# Fitting a minibinder to FeoA

The binder covers a mixed surface on FeoA, a bacterial iron transport protein: a helix bearing charged and aliphatic side chains, a largely nonpolar loop, and strands studded with histidines. The binder itself is a helical miniprotein of 90 residues. All structures and binding outcomes here are computed, not measured.

Target sequence: MLNDVKCGQRARIHCHHATGAMRRRLLDLGFVPHAEVDVIRRAPFGDPIQCRVANCCVTLSSSEAKLIEVDQEA

Starting binder: QSILEKKIKNIEYEFEVLQEAREMGSPSYRFALRLLNGALERFAKMAIRKGEVSKEMIERLKKIAEKAEDKDFKKNILRLISELEKAYNQ

Backbone model:
């Protein structure tokens, strides 16, 4: 899950389990299959999470990041 | 389950996401489109290189081509299908 990716690491989106308005938000922000996400910063308590996707910085909650399944490319 | 079967299932899922983004008027539509084109290119190349092109694989991609609404994307997937058909018939 994206929530488990450490600061400074990159992950590739596999799919996500979000529904409704949260799913719409994530798709609009570019969290689509095969998209690469860089984890830039995590707050001291691990929430929120600052990422870069589609060349944009996005802040996610831990709840959102737990619904995003990621792959390592190789 | 083969690696190619996993990849084509992912492509089918990715196409569903693409269609959802288009219906929503999502700003990520073109980004999703570019990524799916890349996945299709890599998939076709791998299938040909491994000699594992099947009739079923071609039919599944044809269904995606029929549903595709972006003209450039449709043209590209049809080109890849043609390459797969050539490899299958050899």

On the target, the helix supplies Arg23, Arg24, Leu27 and Asp28, the loop Gly30, Val32 and Pro33, and the strands Arg12, His14, Cys15, His16, His34, Ala35 and Asp71. Each variant makes one swap in the reference, meaning the best binder so far, and is compared with it.

## 1. M24K

Does M24K do anything to binding at all?

Result: Yes, it weakens predicted binding, so the starting design remains the reference. Neither methionine nor lysine at this position in the binder's first helix yields a reliably placed complex, so contacts cannot explain the difference.

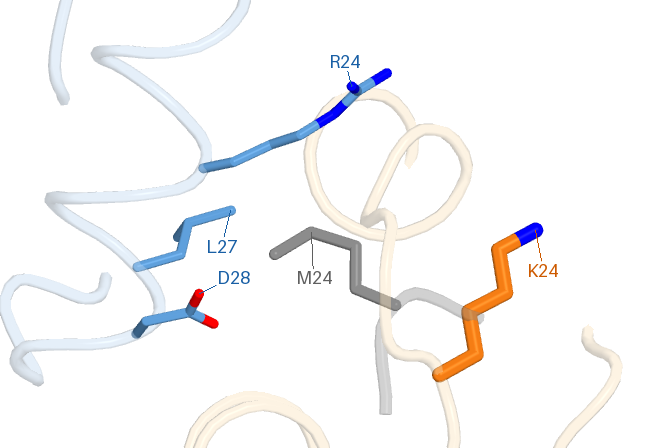
M24K near target Arg24, Leu27 and Asp28, with the old side chain gray, the new one orange and target residues blue. Each close-up shows one of several predicted models, with close polar atoms joined by dashes; some don't hold up in repeat predictions, and the text doesn't count them.

## 2. M24F

M24F: good idea or bad idea for binding?

Result: Good idea; predicted affinity rises. The binder now settles into a defined position, with its Phe24 against target Arg24. A flat aromatic ring can lie along an arginine, which may anchor the helix better than flexible methionine or positively charged lysine. M24F is carried forward.

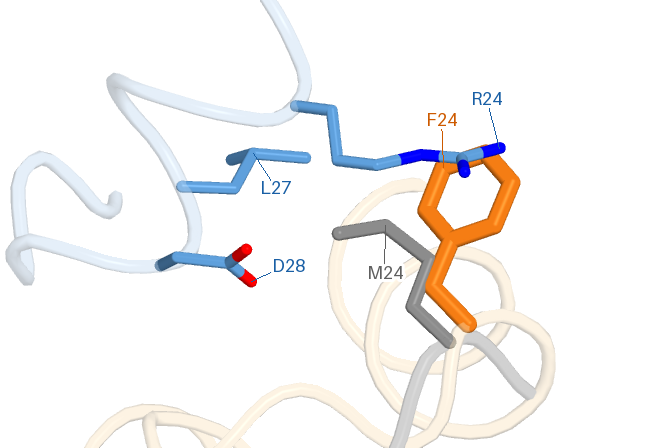
M24F beside target Arg24, Leu27 and Asp28.

## 3. L35E

What is the effect of L35E on binding?

Result: Negative, by prediction. Leu35, in the binder's second helix, rests against target His34 and Ala35, and with glutamate the binder's placement becomes uncertain. This reference may depend on that nonpolar contact, and it keeps its leucine.

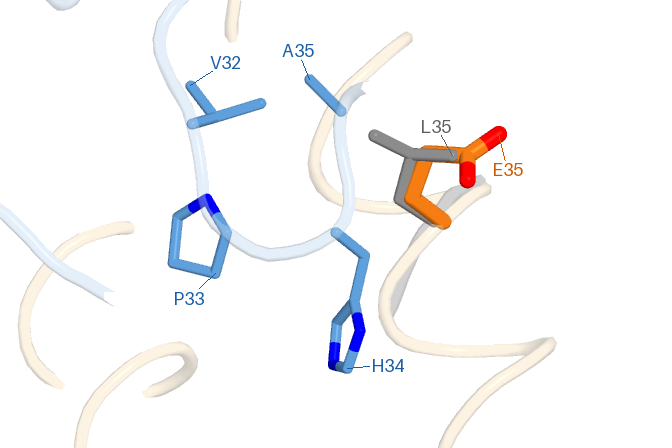
L35E laid onto the earlier design's pose, with target Val32, Pro33, His34 and Ala35.

## 4. S26N

Is the S26N variant worse at binding than the reference?

Result: Yes, it is predicted to be far worse. Ser26, in the loop between the binder's first two helices, hydrogen-bonds to target Asp28. The variant has no dependable docking position. Asparagine can also donate hydrogen bonds, but its longer side chain probably fits this turn poorly. Ser26 stays.

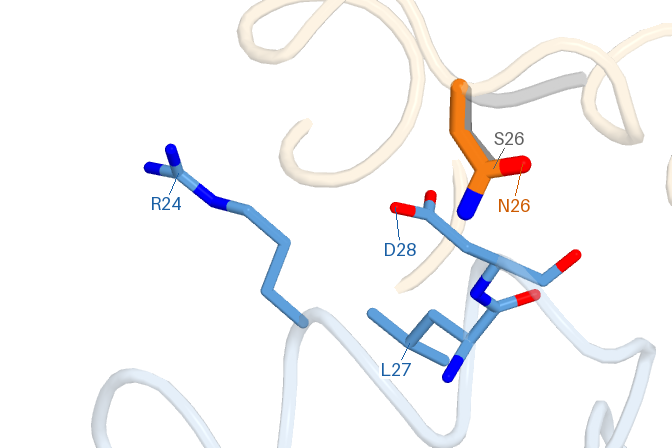
S26N laid onto the earlier design's pose, with target Arg24, Leu27 and Asp28.

## 5. Y13F

What happens to binding in the Y13F variant?

Result: It is predicted to fall sharply. Tyr13, in the binder's first helix, lies against target Cys15, while the phenylalanine variant cannot be placed reliably. Packing alone does not explain this, since the ring survives the swap. The missing hydroxyl is the likely cause, and Tyr13 stays.

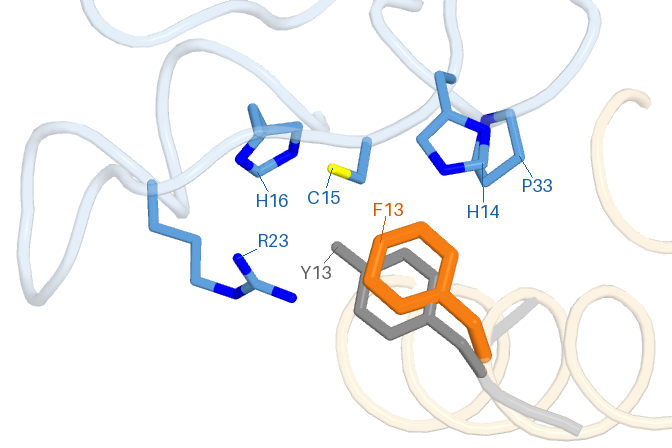
Y13F among target His14, Cys15, His16, Arg23 and Pro33.

## 6. P27D

Does P27D change binding at all?

Result: Yes, it greatly weakens predicted binding. Pro27, in the binder's loop, sits against target Asp28, and the swap leaves no well-defined complex. Aspartate would put one negative charge beside another and may also loosen a turn that proline holds rigid. The reference is unchanged.

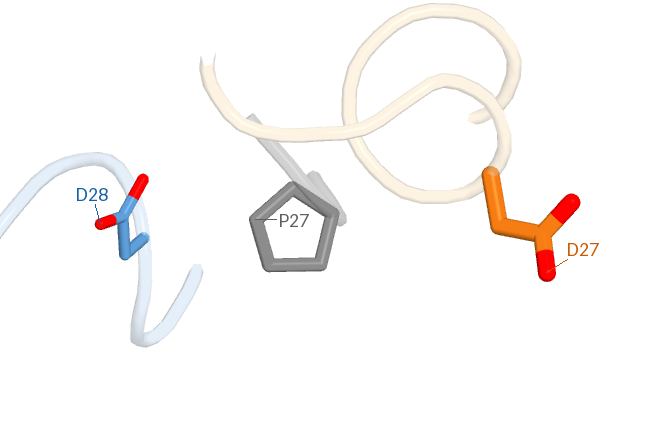
P27D laid onto the earlier design's pose, with target Asp28.

## 7. E14S

Is E14S a good idea or a bad one for binding?

Result: A good one; computed affinity rises. In the binder's first helix, Glu14 touches target Pro33 and His34 and hydrogen-bonds to the latter. Serine keeps that bond and the Pro33 contact.

Binder Asn10 also gains packing against target His14 and a hydrogen bond to His34, suggesting that the smaller side chain lets the helix seat better. Binder Arg42 comes near target Arg12, a possible repulsion. E14S is carried forward.

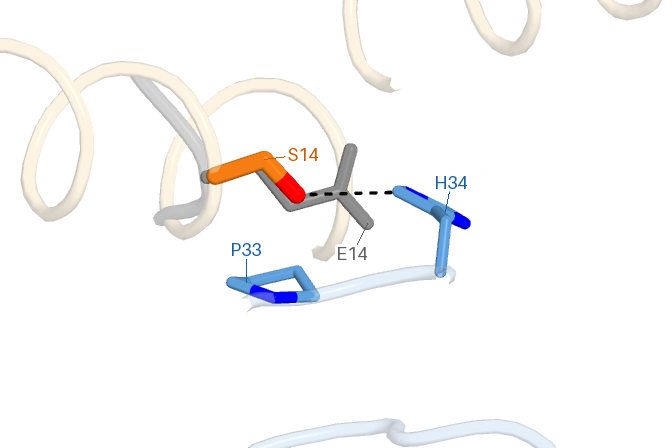
E14S beside target Pro33 and His34.

## 8. F31P

How does F31P affect binding?

Result: Negatively, in the prediction. Phe31, in the binder's second helix, covers target Gly30, Val32, Ala35 and Ala54. Proline makes no lasting contact, so it probably leaves this nonpolar patch uncovered, and it may distort the helix too. The swap is dropped.

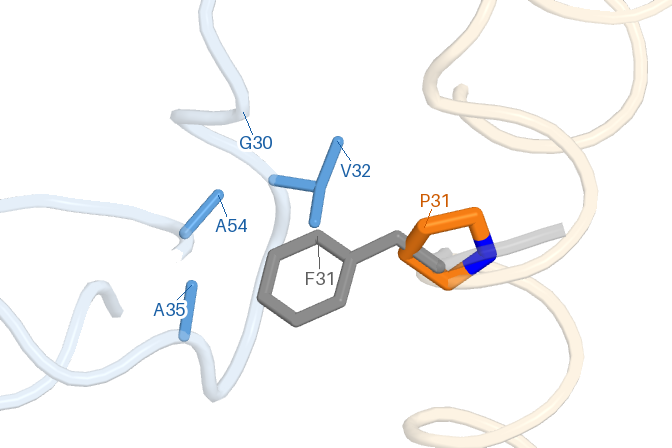
F31P with target Gly30, Val32, Ala35 and Ala54.

## 9. K6R

Does the K6R variant bind worse than the reference?

Result: No, their predicted binding is comparable. Lys6, early in the binder's first helix, has no consistent partner, whereas arginine forms a salt bridge with target Asp71. Surface salt bridges often add little because water competes for both charges, which may apply here. Lys6 stays.

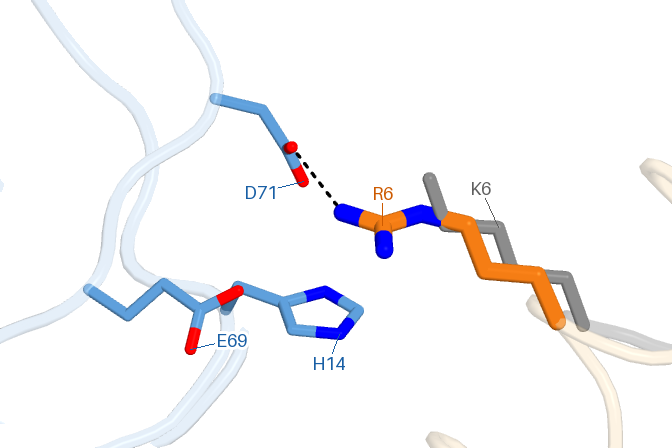
K6R near target His14, Glu69 and Asp71.

## 10. V17Y

What happens to binding with V17Y?

Result: It is expected to go down. Val17, in the binder's first helix, nestles against target Leu27 and Pro33. Tyrosine keeps both, reaches target His16, Arg23 and Val32, and hydrogen-bonds to His16 and the backbone of the target's own Phe31. Binder Ala21 and Ser26 also meet target Leu27.

These added contacts do not explain the loss, though the bulky ring may strain a fit that suits valine. Val17 stays.

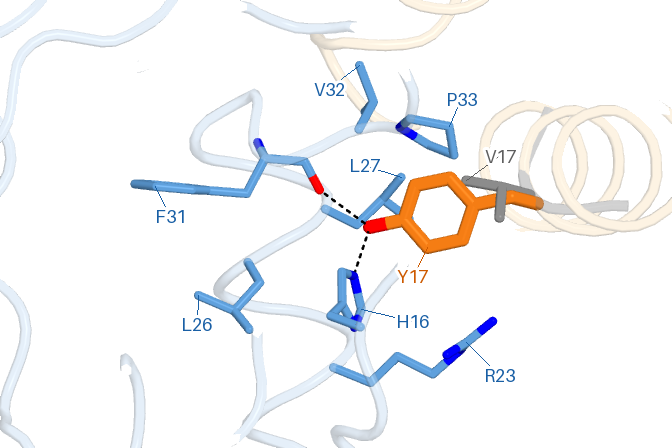
V17Y among target His16, Arg23, Leu27, Phe31, Val32 and Pro33.

## 11. N10M

Does N10M do anything to binding?

Result: Not really; the prediction is neutral. Asn10, in the binder's first helix, touches target His14 and hydrogen-bonds to its backbone and to His34. Methionine gives up those bonds and lies against His14, Pro33 and His34. Broader packing seems to offset the lost polar contacts, and the reference keeps Asn10.

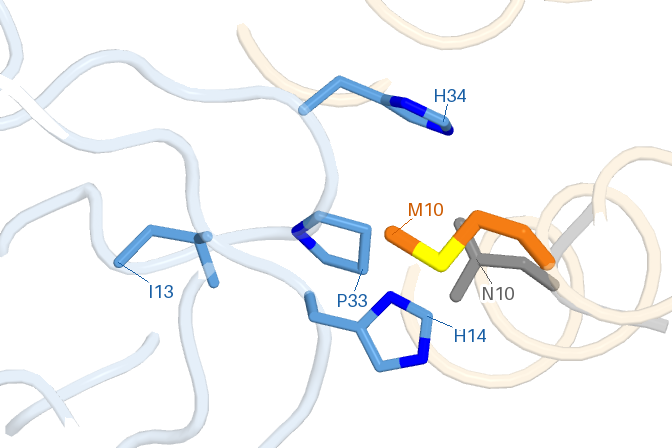
N10M with target Ile13, His14, Pro33 and His34.

## 12. F31H

F31H: good or bad for binding?

Result: Bad; modelled binding drops. Histidine only grazes target Gly30, Val32, Ala35 and Ala54, where binder Phe31 sits snugly. Together with the proline variant, this suggests that the patch prefers a large hydrophobic side chain, and that a smaller, polar ring falls short. Phenylalanine stays.

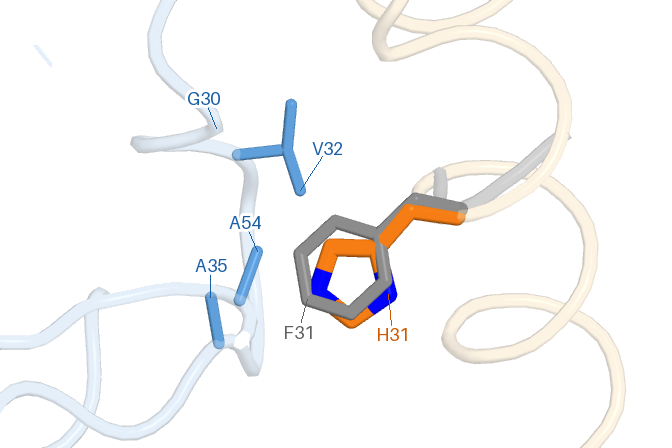
F31H with target Gly30, Val32, Ala35 and Ala54.

## 13. A21L

What is the effect of A21L on binding?

Result: Positive, as computed. Ala21, in the binder's first helix, makes no sustained contact, but leucine reaches target Leu27. Pairing the two leucines plausibly buries enough nonpolar surface to outweigh the loss of the hydrogen bond between binder Asn10 and target His34. A21L is carried forward.

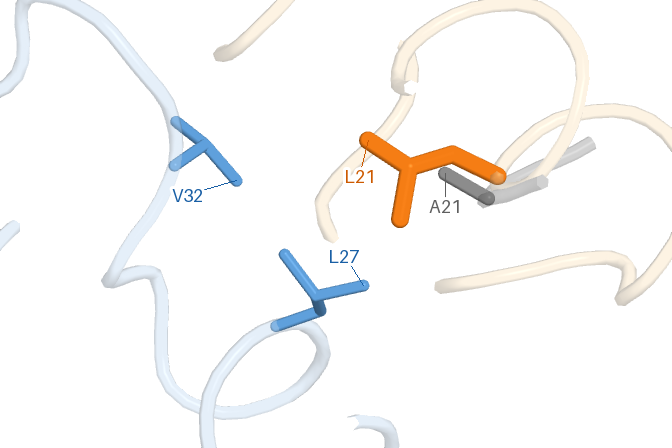
A21L beside target Leu27 and Val32.

## 14. K6R

With Leu21 in the binder, is the K6R variant worse at binding than the reference?

Result: No, the predictions are comparable. Binder Lys6 now leans on target His14. Arginine does the same and adds a salt bridge to target Asp71, again without a clear benefit. Either positive side chain appears adequate, and lysine stays.

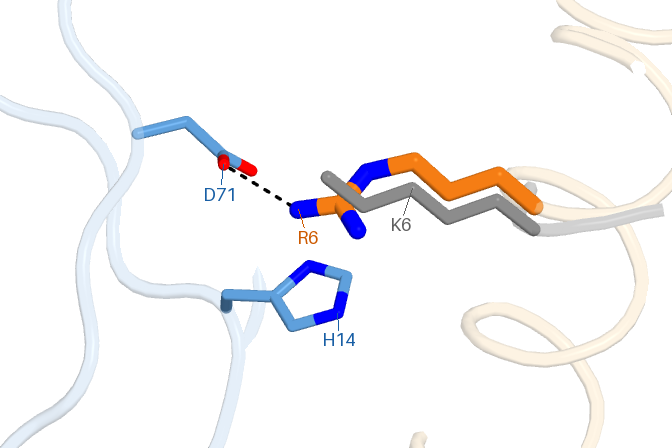
K6R beside target His14 and Asp71.

## 15. L35E

What happens to binding when L35E is made in the current reference?

Result: It is predicted to go up. Binder Leu35 touches target His34 and Ala35. Glutamate keeps only the Ala35 contact, while binder Ser14 gains packing against His34.

The same swap loses in variant 3, before the binder has Ser14 and Leu21. Those residues may secure the interface enough to spare Leu35, and glutamate might ease the positive charge around target Arg12, although no salt bridge appears. The contacts do not settle the cause. L35E is carried forward.

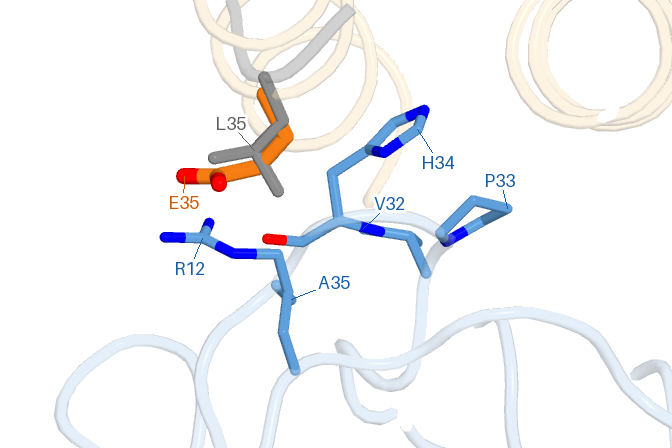
L35E among target Arg12, Val32, Pro33, His34 and Ala35.

## 16. Y13Q

Does Y13Q make any difference to binding?

Result: Yes, it weakens modelled binding. Binder Tyr13 here presses against target Cys15 and Pro33 and hydrogen-bonds to the His16 backbone. Glutamine merely brushes target His14, and binder Lys6 loses its own His14 contact. Since phenylalanine also loses, the site seems to need ring and hydroxyl together. Tyr13 stays.

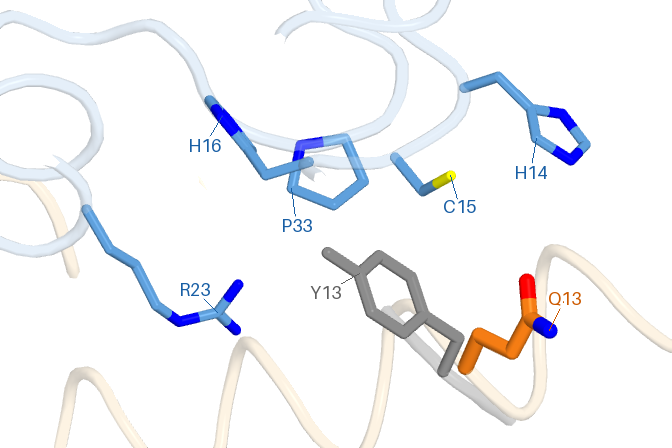
Y13Q among target His14, Cys15, His16, Arg23 and Pro33.

## 17. L36I

L36I: good idea or bad idea for binding?

Result: Neither, really; predicted binding holds steady. At this position in the binder's second helix, leucine and isoleucine both just skim target His34. A conservative swap at the rim presumably changes little, and Leu36 stays.

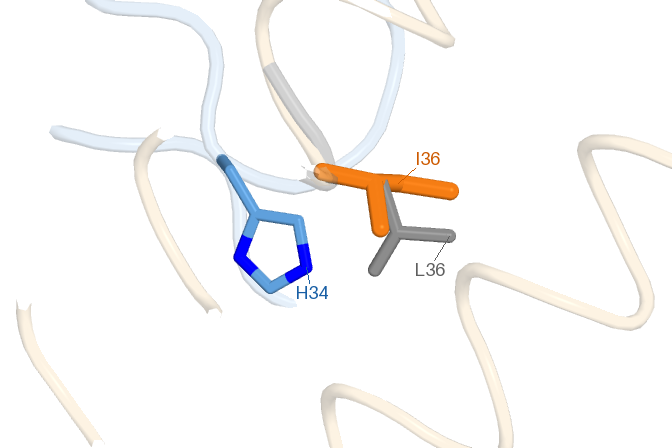
L36I near target His34.

## 18. P27E

What is the effect of P27E on binding?

Result: Negative, according to the prediction. Glutamate loses the contact that binder Pro27 makes with target Asp28 and finds no stable replacement. Binder Ser28 picks up packing against Asp28 but loses its hydrogen bond to the target's Gly30 backbone, while binder Tyr13 gains one to target Arg23. As with aspartate, charge repulsion or a looser turn could be responsible. Pro27 stays.

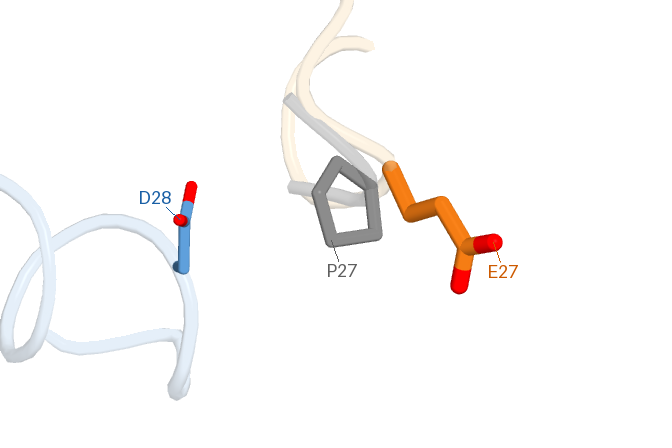
P27E beside target Asp28.

## What FeoA wants from a binder

The best design overall is variant 15, which combines E14S, A21L, M24F and L35E. It is predicted to bind far better than the start, with a confidently modelled interface.

Final binder: QSILEKKIKNIEYSFEVLQELREFGSPSYRFALRELNGALERFAKMAIRKGEVSKEMIERLKKIAEKAEDKDFKKNILRLISELEKAYNQ

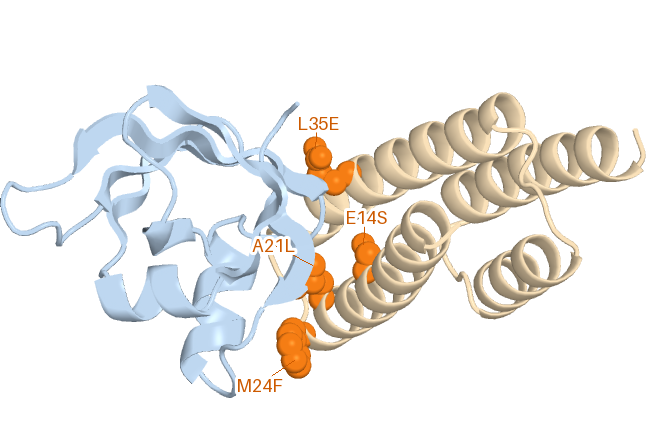
The final complex, with the target pale blue, the binder pale orange and side chains that differ from the start as orange spheres.

Along the binder's first helix, the predictions favor tyrosine at 13 for target Cys15, Pro33 and the His16 backbone, and a small hydrogen-bonding residue at 14 for His34. They favor compact valine at 17 and longer leucine at 21 against target Leu27, and phenylalanine at 24 against Arg24. Binder Glu20 also pairs with target Arg23, though no variant tests it.

In the binder's loop, they favor Ser26 and Pro27 against target Asp28. In the second helix, the untested Ser28 bonds to the target's backbone, and position 31 does best with a hydrophobic ring over target Gly30, Val32, Ala35 and Ala54. Glutamate at 35 is favored only in the design that already carries Ser14 and Leu21. Binder positions 6, 10 and 36 tolerate the swaps tried.

The predictions argue against acidic residues at binder position 27, asparagine at 26, lysine at 24, a bulky ring at 17, proline or histidine at 31, and removing the ring or hydroxyl at 13. Extra contacts alone do not ensure better predicted binding.